The target is TPD1, from commelinids.

Target sequence: MGEEECSKDDILLYQGATAPLPNGIPTYTVQILNACPTRCSVADIHVRCGWFSSARLINPLLFRRLRFDDCLVNDGAALASGESLSFQYANTYRYPLSVSSVACC

Starting minibinder: QTDFSKFSDRKIKFVHEVLFKILKNLLKTQGASMSDEDRKELELLINKFEMAKELGKKDLNARKEAINKALEFLEYMIALAKQ

In silico complex, binder last:
């Protein structure tokens, strides 16, 4: 069944350091893309995020911590095949974010 | 840097095609409002995607490199837009 069925491995999560805030706090820009080529929408995307917290407000509909080490992407809403979303967080270090679970079509 | 170890060749090509569309649309819709430096960088990146597409299956490393550069450029543009 492998890569012909969509799985959490088909969600591309990329983050890179971006310009710090004026007060010197580092920022990181996160891009999340549904890379499943089978036209499958992917919903309920959860991310391992530790005690994720950002000194810059993030639209909670895009990304928020539900509980320790469990952050929700897109308020649980589906990301269509090839669709992406992005947000920026501010913290003194880069969080090791990884996709933990998804609901494929 | 993106970890492509779990991506099939088909997925790499798909991600490349998606990002290519995003970059071309960005140039079309926001190119006139970009700095000359940013617009030139975007134009070079679009050309890099076009060249990587022509290499096809011979060298997917060109596609992977282009994808990483696109993600870097897009994160820069996203950060500017959130200022």
């Amino acid at each position: 069944m492998g890569e012909e069925e969509c799985s959490k491995d088909d969600i591309l999560l990329y983050q890179g350091a971006t310009a710090p805030l004026p007060n010197g706090i580092p920022t990181y820009t996160v891009q999340i893309l549904n890379a499943c080529p089978t036209r499958c929408s992917v919903a309920d995307i959860h991310v391992r995020c530790g005690w994720f917290s950002s000194a810059r407000l993030i639209n909670p509909l895009l990304f928020r911590r539900l509980r320790f080490d469990d952050c929700l992407v897109n308020d649980g809403a589906a990301l269509a095949s090839g669709e992406s979303l992005s947000f920026q967080y501010a913290n003194t270090y880069r969080y090791p974010l990884s996709v933990s679970s998804v609901a494929c079509c | 840097q993106t970890d492509f170890s779990k991506f099939s060749d088909r997925k790499i090509k798909f991600v490349h095609e998606v990002l290519f569309k995003i970059l071309k649309n960005l140039l079309k819709t926001q190119g006139a409002s970009m700095s000359d430096e940013d617009r030139k960088e975007l134009e070079l990146l679009i050309n890099k995607f076009e060249m990587a597409k022509e290499l096809g299956k011979k060298d997917l490393n060109a596609r992977k490199e282009a994808i990483n550069k696109a993600l870097e450029f897009l994160e820069y543009m996203i950060a500017l837009a959130k200022q």

All structures and binding outcomes here are computed predictions, not measurements.

Trial 1 makes the swaps F7I/L71R/A79K in the starting binder, and predicted affinity is lower. Originally, F7 in the binder's opening loop rests against target L12, while L71 and A79 in helix 3 meet target Y14 and T18. The variant cannot be placed reliably on the target, so its contacts are unknown. Putting charges at two nonpolar contact sites may be costly, but no single swap can be blamed. The starting design remains the baseline.

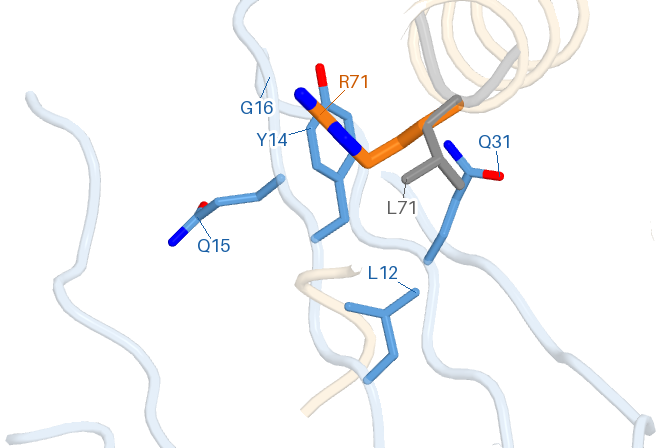
L71R near target L12, Y14 and Q31, with the variant laid onto the earlier pose; the old side chain is gray, the new one orange and the target's residues blue. Each close-up shows one of several predicted models, with close polar atoms joined by dashes; the text goes by what most predictions agree on, which may be fewer bonds.

Trial 2, I22K/K64Y/E75I, makes the modelled interaction much stronger. In helix 1, I22 only grazes target S84, whereas K22 hydrogen bonds to the backbone of target G82. In helix 3, I75 keeps the glutamate's contacts with target G16 and T29 and trades T18 for Y14. Position 64 has no lasting contact in either form. The new hydrogen bond or the removal of a partly buried charge could explain the gain, and all three swaps enter the baseline.

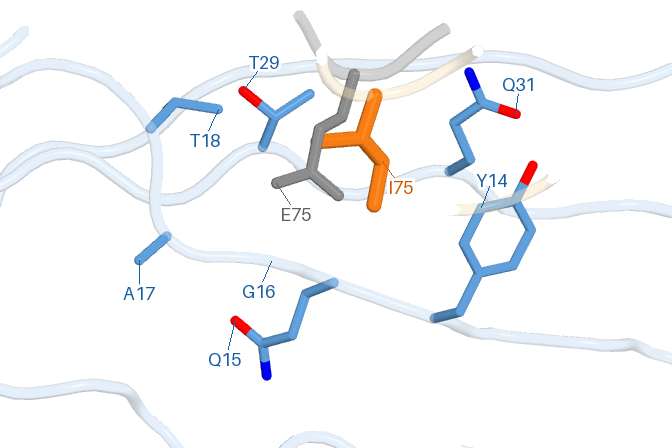
E75I beside target Y14, G16, T18 and T29.

Trial 3 changes helix 3 with I75E/I78T/K82A and is predicted to impair binding severely. Glutamate returns against target Y14, T29 and Q31. T78 hydrogen bonds to target S86 but loses the isoleucine's contact with Q31, and A82 scarcely reaches target Q88, where the lysine rests. A plausible reading is that this stretch of target strands tolerates charge and lost nonpolar surface poorly. None of the swaps is kept.

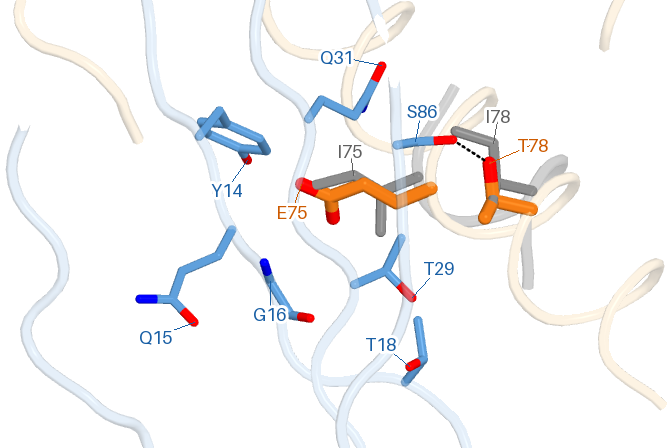
I75E and I78T with target Y14, T29, Q31 and S86.

Trial 4, V18Q in helix 1, leaves predicted affinity about the same. Valine touches target L33 and G82, while glutamine keeps only G82, which binder F14 now also reaches. The position seems to tolerate a polar side chain, but the baseline retains valine.

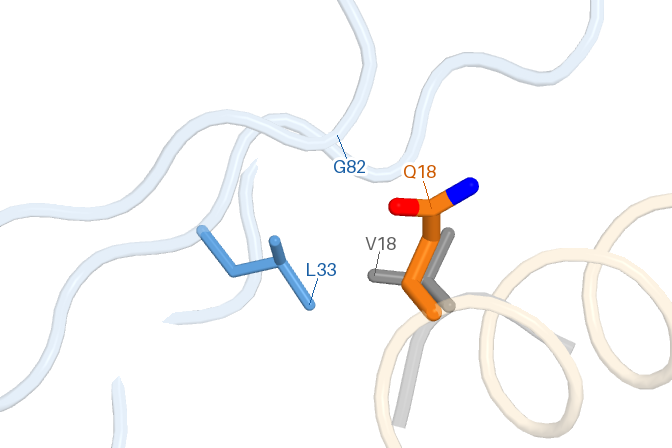
V18Q next to target L33 and G82.

Trial 5 is A79L in helix 3, which is expected to hurt a great deal. Both side chains contact target T18, but with leucine present, neighbouring binder I78 loses its hold on target T29 and Q31. The extra bulk probably keeps the helix from seating closely, so a swap can preserve its own contact while spoiling a neighbour's. Alanine stays.

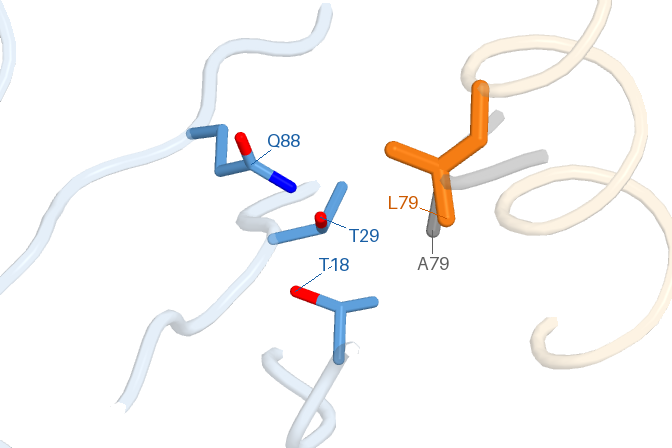
A79L among target T18, T29 and Q88.

With I75S in trial 6, predicted affinity is higher. Serine gives up the isoleucine's contacts with target Y14 and G16, stays against T29 and adds a hydrogen bond to Q31. Other contacts shift too: binder K11 gains target P37 and binder F14 gains target S81 and G82, while the losses include binder K22's bond to G82. A small hydroxyl group with a nearby partner appears to suit this site better than nonpolar bulk. S75 joins the baseline.

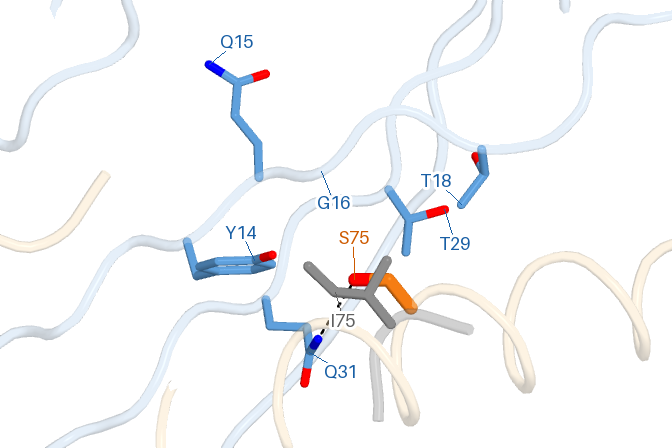
I75S facing target Y14, G16, T29 and Q31.

Trial 7 brings N68S/Y76H/I78K to helix 3, and the modelled interaction gets much weaker. Binder positions 68 and 76 have at most glancing contact before or after. Position 78 changes more: isoleucine lies against target T29 and Q31, whereas lysine touches only S86. Replacing a compact hydrophobic group with a flexible charged one is the likeliest cause, although it is not tested alone. The baseline stands.

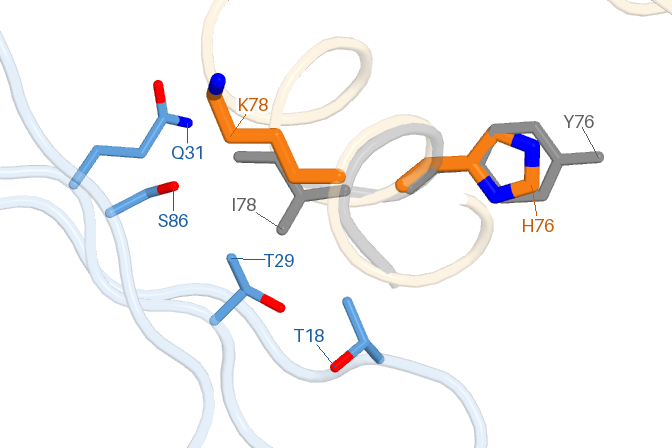
I78K and Y76H with target T18, T29, Q31 and S86.

Trial 8 takes A79K on its own, and it is expected to reduce affinity. Lysine keeps the contact with target T18, reaches A19 and hydrogen bonds to that residue's backbone. These added contacts do not explain the decline. Taken with A79L, the result suggests that position 79 has little tolerance for a large side chain, charged or not, and alanine is retained.

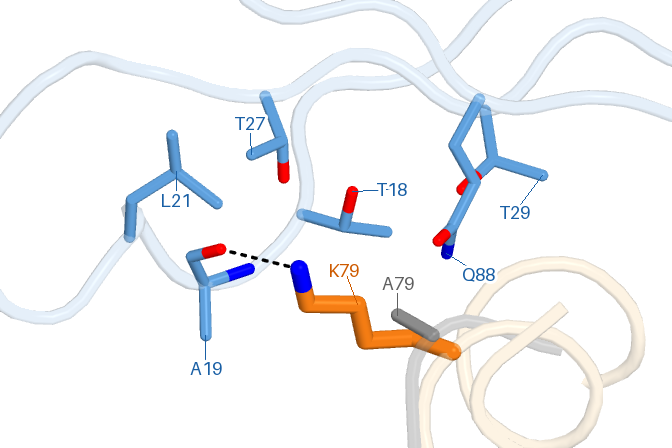
A79K near target T18, A19 and T29.

Trial 9, K11R/L71F/K82R, makes no appreciable difference to predicted binding. In helix 1, R11 preserves the salt bridge to target D10 but loses P37. F71 keeps target Y14 and the backbone hydrogen bond to Q31, and also spreads over L12 and Q31. R82 leaves target Q88 for R56, bringing two positive charges together. Gains and losses may cancel, or each may be small. The baseline is unchanged.

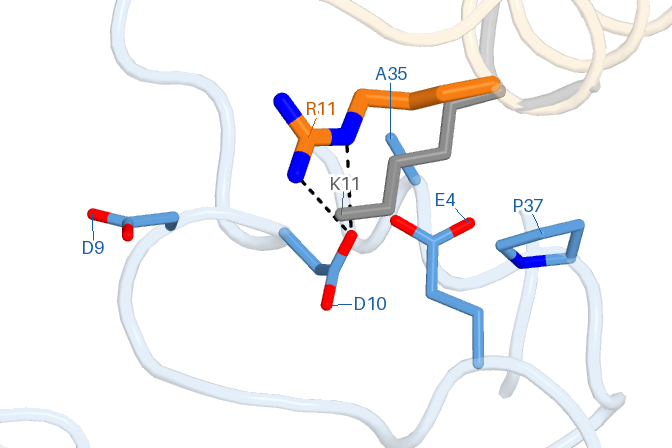
K11R beside target D9, D10 and P37.

Trial 10 pairs Y64K/K82A in helix 3 and is predicted to improve binding. Position 64 regains its original lysine and still makes no steady contact. A82 gives up the lysine's contact with target Q88 and only brushes it and R56, while binder K6, in the opening loop, gains a salt bridge to target D9. Removing a positive charge near R56 may help, but the two swaps are not separated, and K82A also appears in the much weaker variant of trial 3. Both are carried forward.

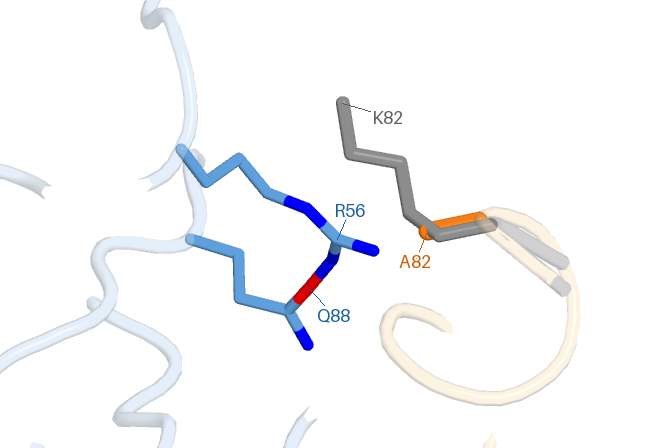
K82A with target R56 and Q88.

In trial 11, L71Q/E72G/I78L lowers predicted affinity. Q71 keeps the leucine's contacts with target Y14 and Q31, position 72 remains marginal, and L78 meets target T29, Q31 and S86 just as isoleucine does in this baseline. The local contacts therefore explain little, though binder K6 loses its salt bridge to target D9. Glycine may loosen helix 3, or glutamine may suit the target's tyrosine ring less well. The swaps are dropped.

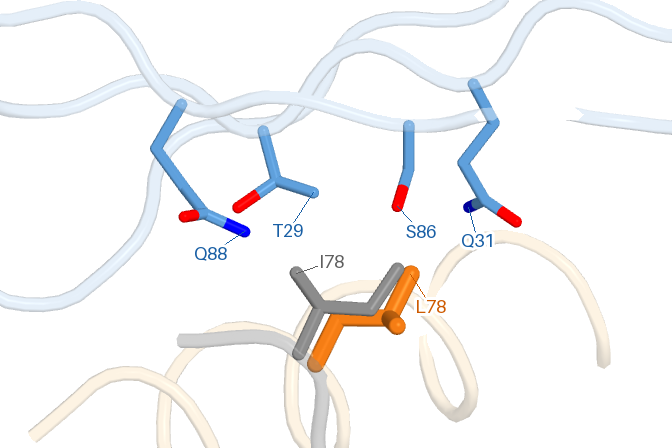
I78L against target T29, Q31 and S86.

Trial 12 combines V15M/S75H, and predicted affinity is far lower. In helix 1, V15 nestles among target L12, L33 and A35, whereas methionine reaches only L12. H75 spreads across target Y14, G16, T18 and T29 but lacks the serine's hydrogen bond to Q31. Either larger side chain could be disturbing a close fit, and neither is kept.

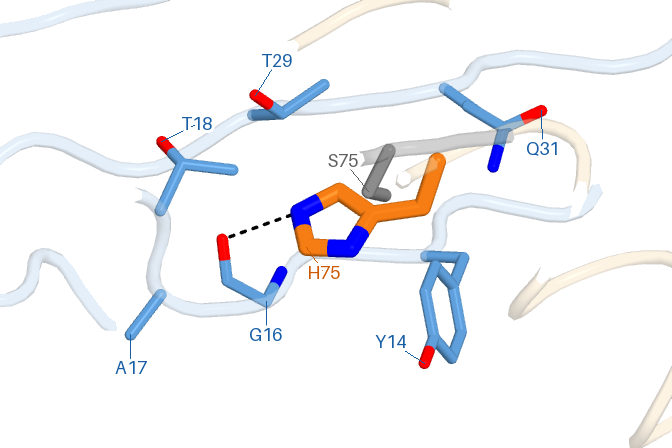
S75H among target Y14, G16, T18, T29 and Q31.

Under Q1W/S75T in trial 13, the modelled interaction gets weaker. At the binder's N-terminus, Q1 skims target Y14, and tryptophan finds no stable partner. T75 retains the contact with target T29 and the hydrogen bond to Q31, and adds G16. The contacts offer no clear cause; the threonine's extra methyl group may crowd the site, but Q1W could also contribute. The baseline holds.

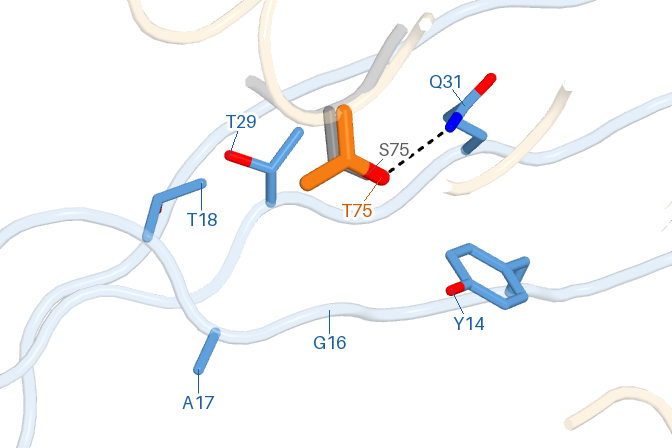
S75T near target G16, T29 and Q31.

Trial 14, S8K in the opening loop, is predicted to be about neutral. Neither serine nor lysine engages the target steadily, so the added charge seems to find no partner. Serine remains.

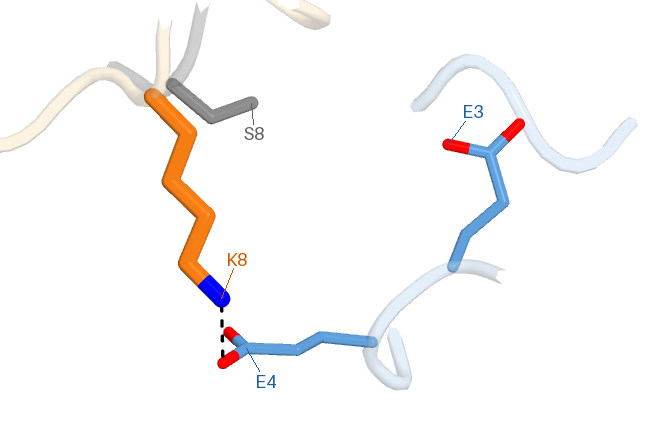
S8K with target E3 and E4.

Trial 15 is the single swap S75L, which is expected to hurt binding. Leucine covers target Y14, Q15, G16 and T29, but its side chain cannot hydrogen bond to Q31. Binder T2 and F7 also lose touch with target L12. As in trial 6, serine outranks a larger hydrophobic residue, which suggests that fit and polar pairing matter more here than the surface covered. S75 stays.

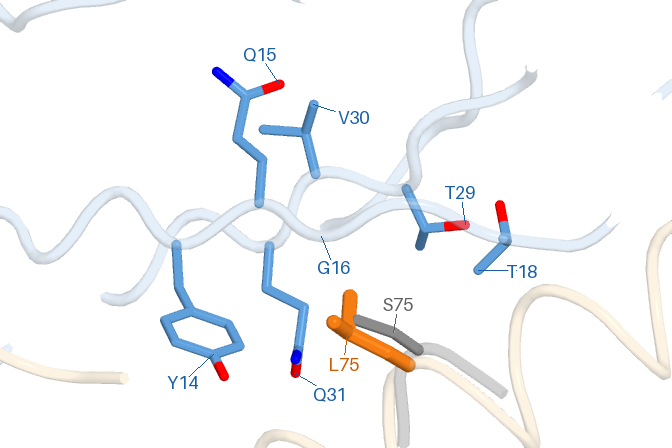
S75L beside target Y14, Q15, G16, T29 and Q31.

Trial 16, L71V/S75T/I78H, is expected to reduce affinity sharply. V71 preserves the contacts with target Y14 and Q31, and T75 again adds G16 while keeping its hydrogen bond. H78 loses target T29, and binder K6 loses its salt bridge to target D9. A flat, polar ring may be a poor substitute for isoleucine, though the blame cannot be divided among the swaps. None is adopted.

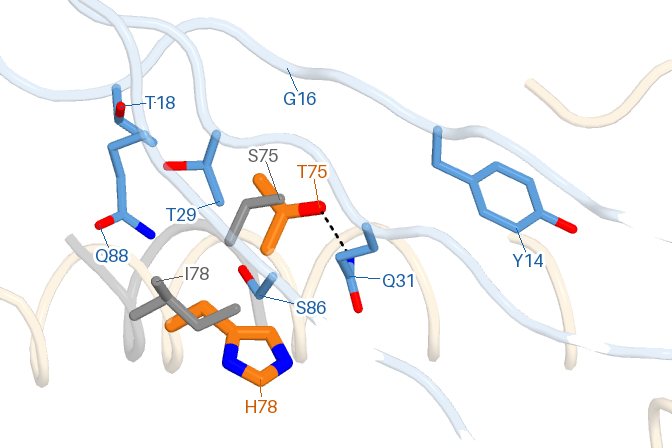
S75T and I78H with target G16, T29, Q31 and S86.

The best design overall is the baseline set in trial 10. It differs from the start by I22K/E75S/K82A, and its predicted affinity is far higher.

Final sequence: QTDFSKFSDRKIKFVHEVLFKKLKNLLKTQGASMSDEDRKELELLINKFEMAKELGKKDLNARKEAINKALEFLSYMIALAAQ

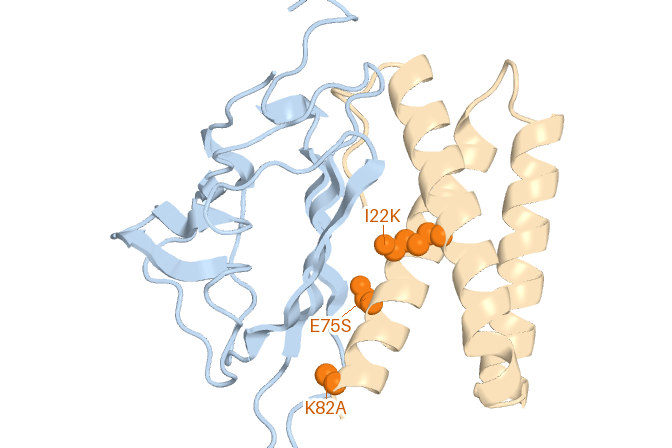
The whole final complex, with the target pale blue, the binder pale orange and the side chains that differ from the start as orange spheres.

The predictions favor a binder that engages TPD1 through its opening loop and helices 1 and 3. Positive side chains at binder positions 6 and 11 pair with target D9 and D10. Hydrophobic F7 and V15 cover the patch formed by target L12, L33 and A35, while binder F14 lies against target A35 to P37, S81 and G82. Binder K22 adds a hydrogen bond to target S84. These preferences rest mainly on the modelled structure, since none of those positions is varied alone. Binder positions 8 and 18 tolerate the swaps tried.

Along helix 3, the predictions favor a sizeable nonpolar residue at 71 against target Y14, serine at 75 to hydrogen bond with target Q31, and alanine at 79 beside target T18. They also favor isoleucine at 78 over target T29, Q31 and S86, and a small neutral residue at 82 near target R56, though the evidence at 71, 78 and 82 comes only from combined swaps. What they most clearly disfavor is extra bulk at 75 and 79, even when the larger side chain touches more of the target.